Target (a DinB family protein from Streptomyces): MADDRASLTSFLDYQRATLAMKCQGLTGEQLKQKAIPTSGLTLLGLIRHAASIERSWFRFALGAEDVRSLWPGEVDGTSAEFHVEDADVDEAFGVWREECVRARAVASSFASLDDTVNCGGVTISLRYVLTHMIEEYARHNGHADLLREAIDGAVGE

Starting binder (a 64-residue minibinder): SGSSDDDADREYYRLLIEYRKLKLRLLDVIANGDVFDEDNIEEIIELREQIDDVYERMYGKDAR

This is the structural model for those sequences.
């Protein structure tokens, strides 16, 4: 990692890969399992959440694209993206993968980490978005670690 | 795509912007204050509570 952009993008890619690895080898029922009794989190919900934040921060904010949120609103008082009971597993992973492709394309269009956009009256830089996405993924990968362990005993960062 | 989906979508992106504003303020408070100062700690707690509220409204209680 020769420079700051390479460092941030490779750590973000590392986090993306980690979430994918934590979901590997599980059935759809396991991916939808609320494996921690005090939480409604599921691995599939985290995948859908990851897709949402990829779209919103890269495409909506940095790219200024006229895109809709992926799973707007609530179902029975729960955010629609975390309401996974009837979700299609292959769709969720496919959407997430496509959003990551689009997000990388948006990031590549910026010449400098310190280039900014104005989104809703707020100045947002590529540096901020990359850093925020690493934070988001790292926190949720910690959740995924515990979910995976509770599901089948697999451990590891 | 009903009007409720349009309203939810608009509200989601409005909250995204608010989240960014609050986070920037919080980062500024942390960077420019003494983390052992009681008044600074109280401001950090208040900002984190507001950020958590916005995040919960975007993604639900479980995503916090």
């Amino acid at each position: 990692m020769a420079d700051d952009r390479a460092s941030l993008t490779s750590f973000l890619d590392y986090q993306r890969a980690t979430l994918a690895m934590k979901c590997q080898g599980l059935t759809g029922e396991q991916l939808k399992q609320k494996a921690i009794p005090t939480s409604g989190l599921t691995l599939l919900g985290l995948i859908r959440h990851a897709a949402s934040i990829e779209r919103s921060w890269f495409r909506f904010a940095l790219g200024a694209e006229d895109v809709r949120s992926l799973w707007p609103g609530e179902v029975d008082g729960t955010s629609a993206e975390f309401h996974v009971e009837d979700a299609d597993v292959d769709e969720a992973f496919g959407v997430w993968r496509e959003e990551c492709v689009r997000a990388r394309a948006v990031a590549s269009s910026f010449a400098s980490l310190d280039d900014t956009v104005n989104c809703g009256g707020v100045t947002i830089s590529l540096r901020y978005v990359l850093t925020h996405m690493i934070e988001e993924y790292a926190r949720h990968n910690g959740h995924a670690d515990l979910l995976r362990e509770a599901i089948d005993g697999a451990v590891g960062e | 795509s009903g009007s409720s989906d349009d309203d939810a979508d608009r509200e989601y992106y409005r909250l995204l912007i608010e989240y960014r504003k609050l986070k920037l303020r919080l980062l500024d408070v942390i960077a420019n204050g003494d983390v052992f100062d009681e008044d600074n700690i109280e401001e950090i707690i208040e900002l984190r509570e507001q950020i958590d509220d916005v995040y919960e409204r975007m993604y639900g209680k479980d995503a916090r």

The site was a mostly helical surface of the target, bordered by loops and short strands. The binder's first helix lay across target S56, W57 and F60, reaching the R68–P72 loop at one end and V122, Y128 and H132 at the other. Its second helix and tail met target H49, F82, E136 and H140. All structures and binding changes described here came from computational prediction, with nothing measured at the bench.

Y13K left predicted binding about the same. Binder Y13 had rested against target S56, F60, R68 and S69 and hydrogen-bonded to the backbone of V67 and S69. Lysine kept only the F60 contact and the V67 bond, which suggested that a long side chain with a hydrogen-bond donor could stand in for the ring. The starting design remained the parent sequence, the best so far and the basis for the next change.

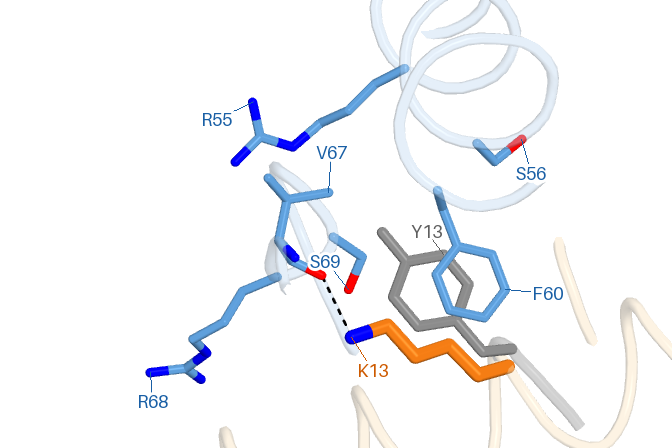
Y13K near target F60, V67 and S69, with the old side chain in gray, the new one in orange and target residues in blue. Dashes in these pictures mark polar contacts in a single prediction; some don't hold up in repeat predictions, and the text doesn't count them.

With K23R, predicted affinity decreased. Binder K23 had formed a salt bridge with target E135, and the arginine variant could not be placed reliably on the target. The charge was conserved, so the bulk or geometry of the guanidinium group may have been the problem.

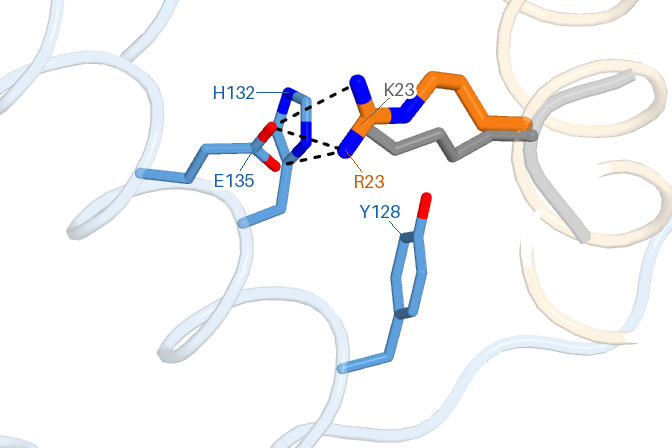
K23R beside target Y128, H132 and E135.

A63D was predicted to destabilize the complex severely. In the binder's tail, A63 had touched target F82 while its backbone hydrogen-bonded to R139. No dependable binding mode emerged for the variant. A carboxylate is costly to strip of water, and probably suited the spot beside that aromatic ring poorly.

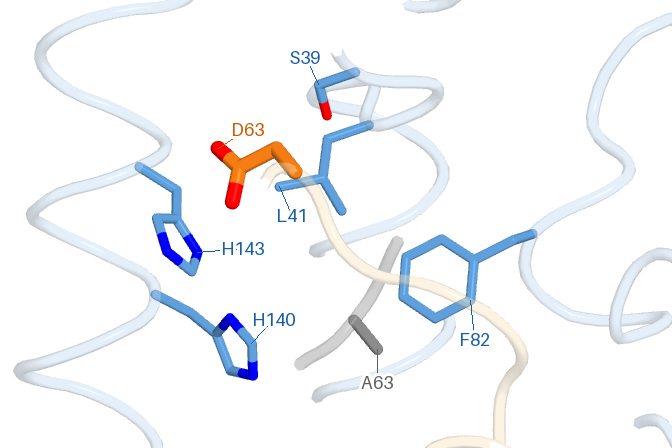
A63D, overlaid on the earlier design's pose, near target L41, F82 and H143.

I17A reduced predicted binding. The isoleucine on the binder's first helix had leaned on target C119, G120 and V122. With alanine the docking became uncertain, plausibly because a methyl group was too short to cover that patch.

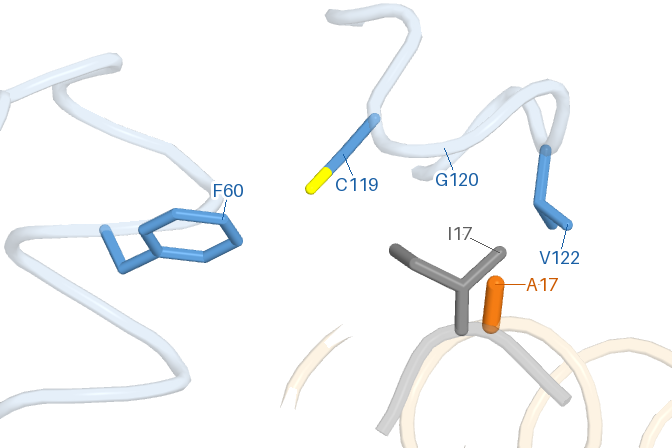
I17A facing target C119, G120 and V122.

Y13F lowered predicted affinity and left the binder's placement in doubt. The change removed only the hydroxyl from a residue that had hydrogen-bonded to the target backbone at V67 and S69. Since lysine had been tolerated, a donor at this position seemed to matter more than an aromatic ring.

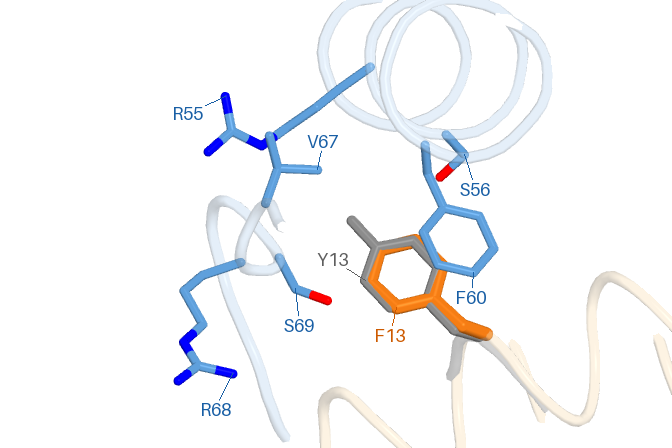
Y13F near target F60, V67 and S69.

Predicted binding was essentially unchanged by D9W. Binder D9 had contacted target R68 and hydrogen-bonded to S69, whereas tryptophan lay against R68 and P72 without those bonds. Nearby, binder Y12 switched its hydrogen bond from target S56 to S52. Added nonpolar contact may have offset the lost polar interactions, and the change was not kept.

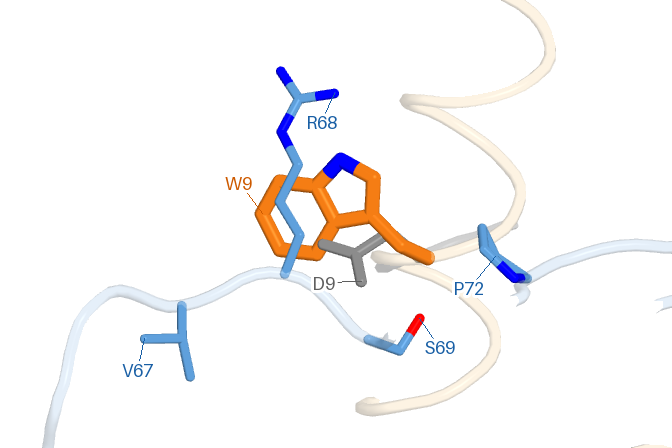
D9W beside target R68, S69 and P72.

L16I was predicted to destabilize the complex. Binder L16 had sat against target S56, W57 and F60, and its isomer yielded no trustworthy model of the interface. Isoleucine branches close to the backbone, so it may have reached less well into this aromatic patch or fitted the helix less comfortably.

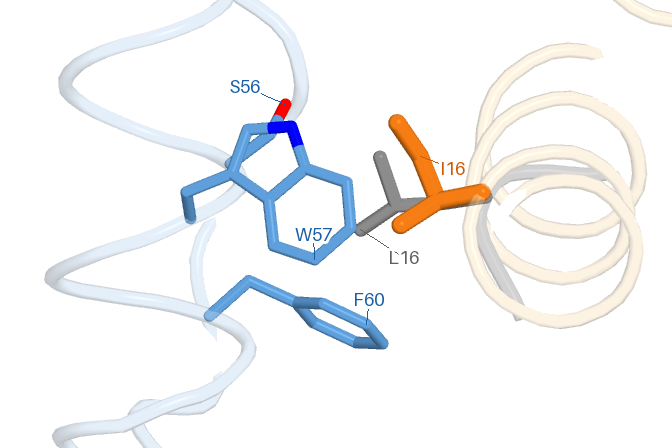
L16I against target S56, W57 and F60.

D9Y made no real difference to predicted affinity. Like tryptophan, tyrosine gave up the hydrogen bonds to target S69 and lay along R68 and P72. This loop appeared to accept either a polar partner or an aromatic face, and the parent sequence kept its aspartate.

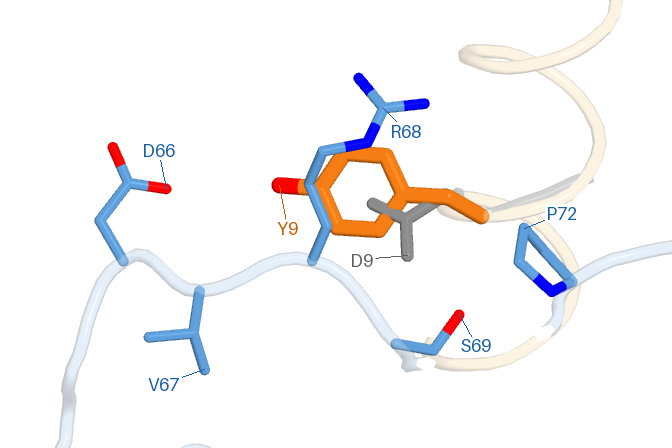
D9Y beside target R68, S69 and P72.

L16F improved predicted binding. Phenylalanine retained leucine's contacts with target S56, W57 and F60 and extended to A61, probably filling the hydrophobic patch more completely. Further along the helix, binder R20 moved its hydrogen bond from the backbone of target T123 to that of C119, and binder L24 came into contact with Y128. This variant became the parent sequence.

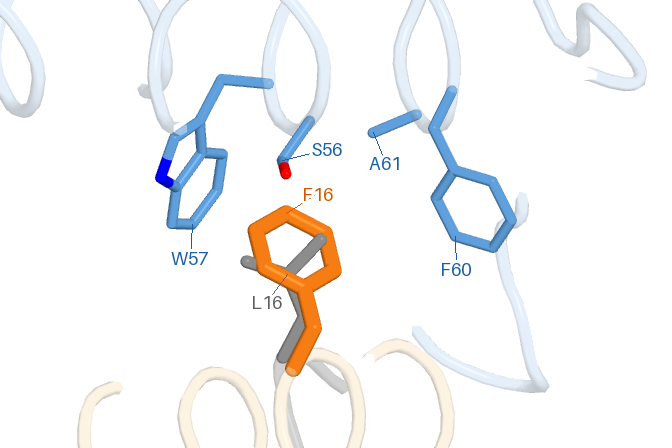
L16F among target S56, W57, F60 and A61.

D39E had no appreciable effect on predicted binding and was set aside. Neither acid made lasting contact with the target from this position on the binder's second helix, so an extra methylene had little to act on.

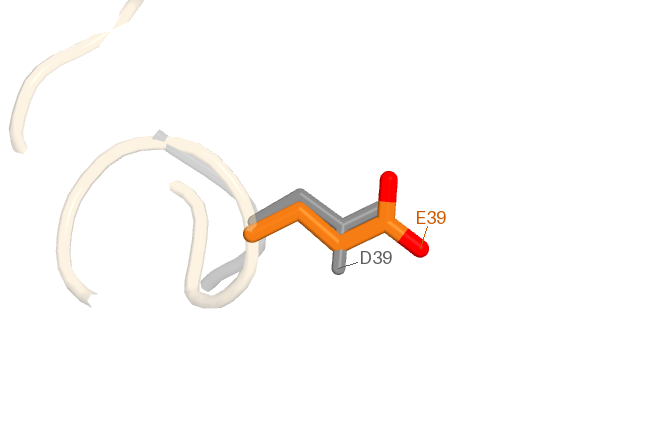
D39E, with no target residue close enough to be drawn.

For D5L/Y13K/K23E, predicted affinity increased. Binder position 5 only grazed target R68 and P72, before and after. Y13, which in this parent sequence had contacted F60, R68 and S69, gave way to a lysine that touched F60 and hydrogen-bonded to the V67 backbone. At position 23, the salt bridge to target E135 was replaced by hydrogen bonds and close contact with Y128 and H132, although the new glutamate sat near the like charge of E135. Binder Y55 also picked up a hydrogen bond to target H140, while Y59 lost touch with I53.

The new interactions of E23 offered a plausible explanation, especially as Y13K alone had been neutral earlier. However, K23E and D5L were never tried separately, so no single change could be credited. All three were carried forward.

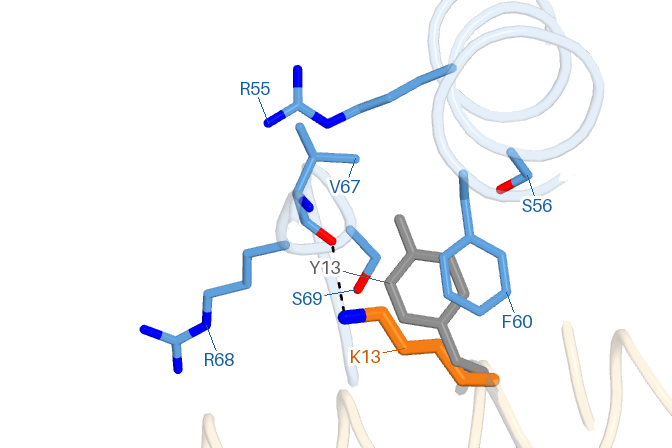
Y13K, one of the three changes in this variant, near target F60, V67 and S69.

D53E left predicted binding where it was. This was another conservative swap on the binder's second helix, with no persistent target contact for either residue, and it was not adopted.

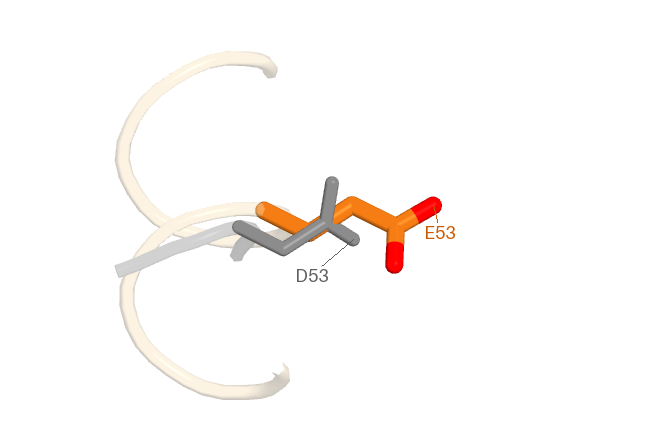
D53E, with no target residue within drawing range.

D34G was predicted to stabilize the complex. The position lay in the loop between the binder's helices and had no consistent contact with the target as either residue, so the contacts did not explain the gain. Glycine may have eased the turn, but that was only a guess. The change joined the parent sequence.

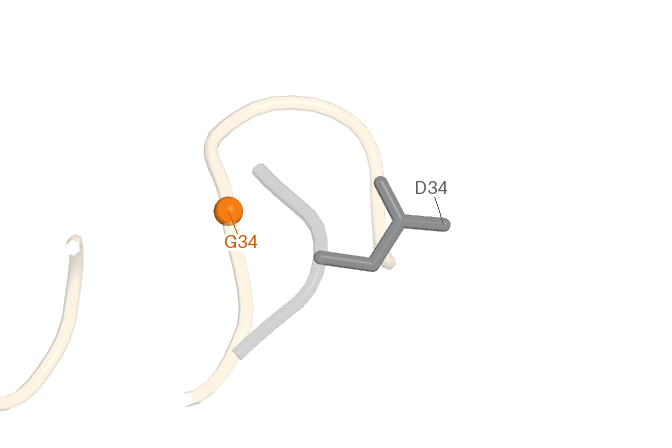
D34G, with no target residue near enough to show.

Predicted affinity fell sharply with K13E/Y19N/A63S, and no convincing pose was found. In the parent sequence, binder K13 had touched target F60 and bonded to the V67 backbone, Y19 had lain against W57 and H132, and A63 had contacted F82. Glutamate could not donate to a backbone carbonyl, asparagine offered much less surface than tyrosine, and serine brought a polar group toward an aromatic ring. Any or all of these could have caused the loss.

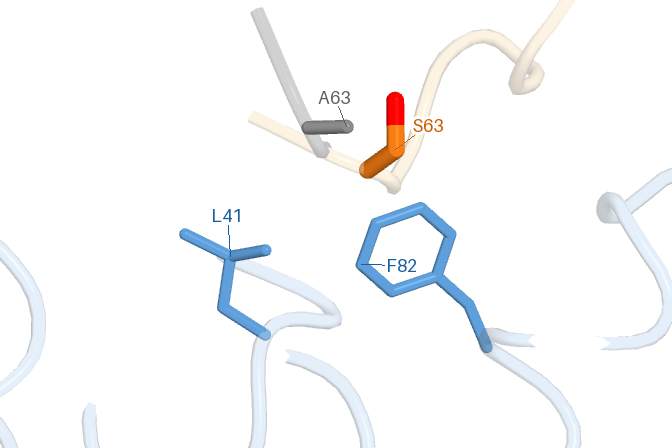
A63S, one of the three changes in this variant, near target L41 and F82.

A8P greatly reduced predicted binding. Binder A8 had nestled against target P72, whereas proline merely brushed R68. Binder D6 lost its salt bridge to R68, D9 shifted its close contact from R68 to S69, and Y12 no longer lay against S56. Proline lacks the amide hydrogen that a helix uses, so it probably distorted the start of the first helix and displaced the neighboring side chains.

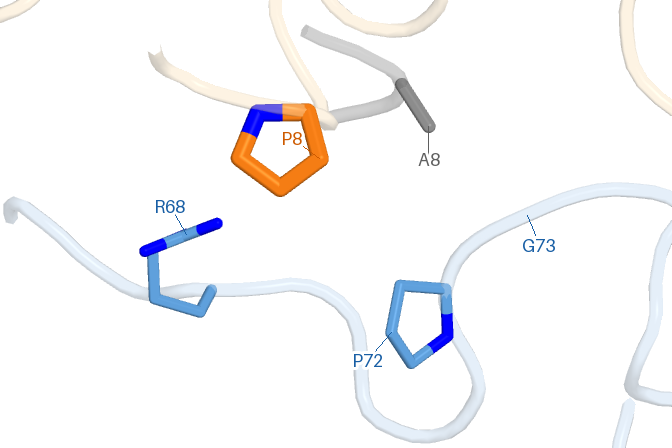
A8P near target R68, P72 and G73.

R20I increased predicted affinity. Binder R20 had stretched across target W57, C119, V122 and I124, with a hydrogen bond to the C119 backbone. Isoleucine gave up that bond and settled against W57, V122 and Y128. These largely nonpolar surroundings probably suited a compact hydrophobic side chain better than a long, charged one. The variant became the parent sequence.

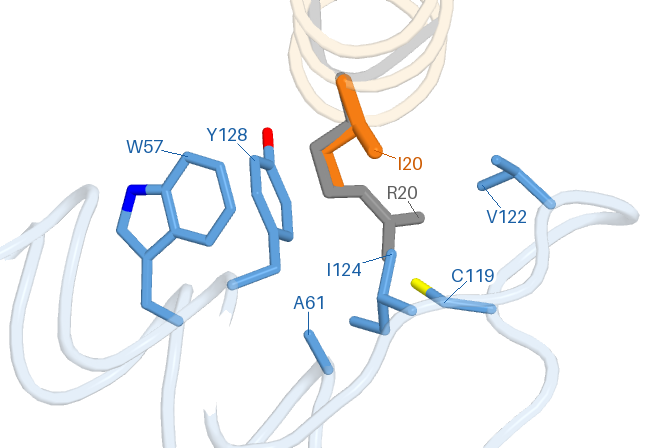
R20I among target W57, V122 and Y128.

With D6L, predicted binding was effectively unchanged. The salt bridge from binder D6 to target R68 was replaced by leucine lying against the same arginine. The two interactions appeared to be worth about the same at this edge of the site, and D6 was retained.

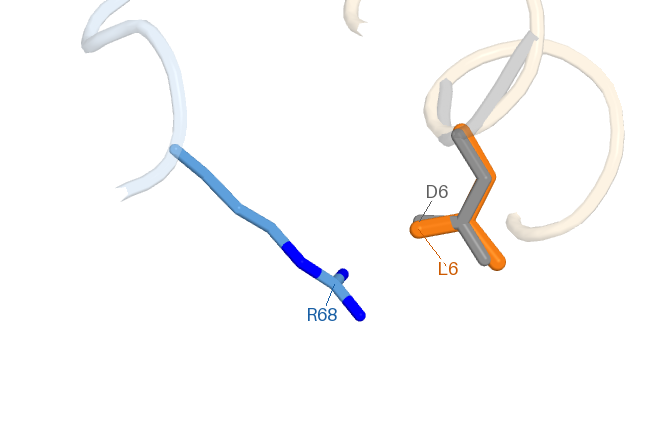
D6L beside target R68.

The best design overall carried D5L/Y13K/L16F/R20I/K23E/D34G. Its interface was modelled with confidence, and its predicted binding was greatly improved over the start.

Final binder: SGSSLDDADREYKRLFIEYIKLELRLLDVIANGGVFDEDNIEEIIELREQIDDVYERMYGKDAR

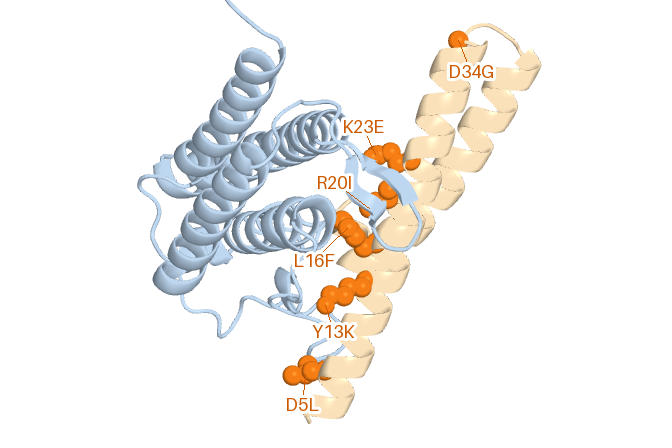
The whole final complex, with the target in pale blue, the binder in pale orange and the side chains that differ from the start as orange spheres.

The predictions favored a hydrophobic face on the binder's first helix, centered on target W57. That meant phenylalanine at binder position 16 against W57, F60 and A61, isoleucine at 20 against W57, V122 and Y128, and isoleucine rather than alanine at 17 beside G120. Binder Y19, L24 and L27 extended this face toward target H132 and Y128, though none was varied alone.

Around that core, the models favored a hydrogen-bond donor such as lysine or tyrosine at binder position 13, near the target's V67 backbone. They accommodated glutamate at 23 beside Y128 and H132, with the caveat that it arrived alongside other changes. Alanine suited position 8 against target P72 and position 63 against F82, and glycine was preferred at 34 for reasons the interface did not reveal. Binder Y55 and Y59 stayed against target H49 and its neighbors but were never tested. Positions 6 and 9 tolerated the larger, less polar residues tried, with no predicted gain.

The changes the predictions disfavored most were proline at binder position 8, aspartate at 63 and the K13E/Y19N/A63S combination. They also argued against alanine at 17 and the seemingly conservative Y13F, L16I and K23R, each of which kept the general character of a side chain but altered its shape or hydrogen bonding.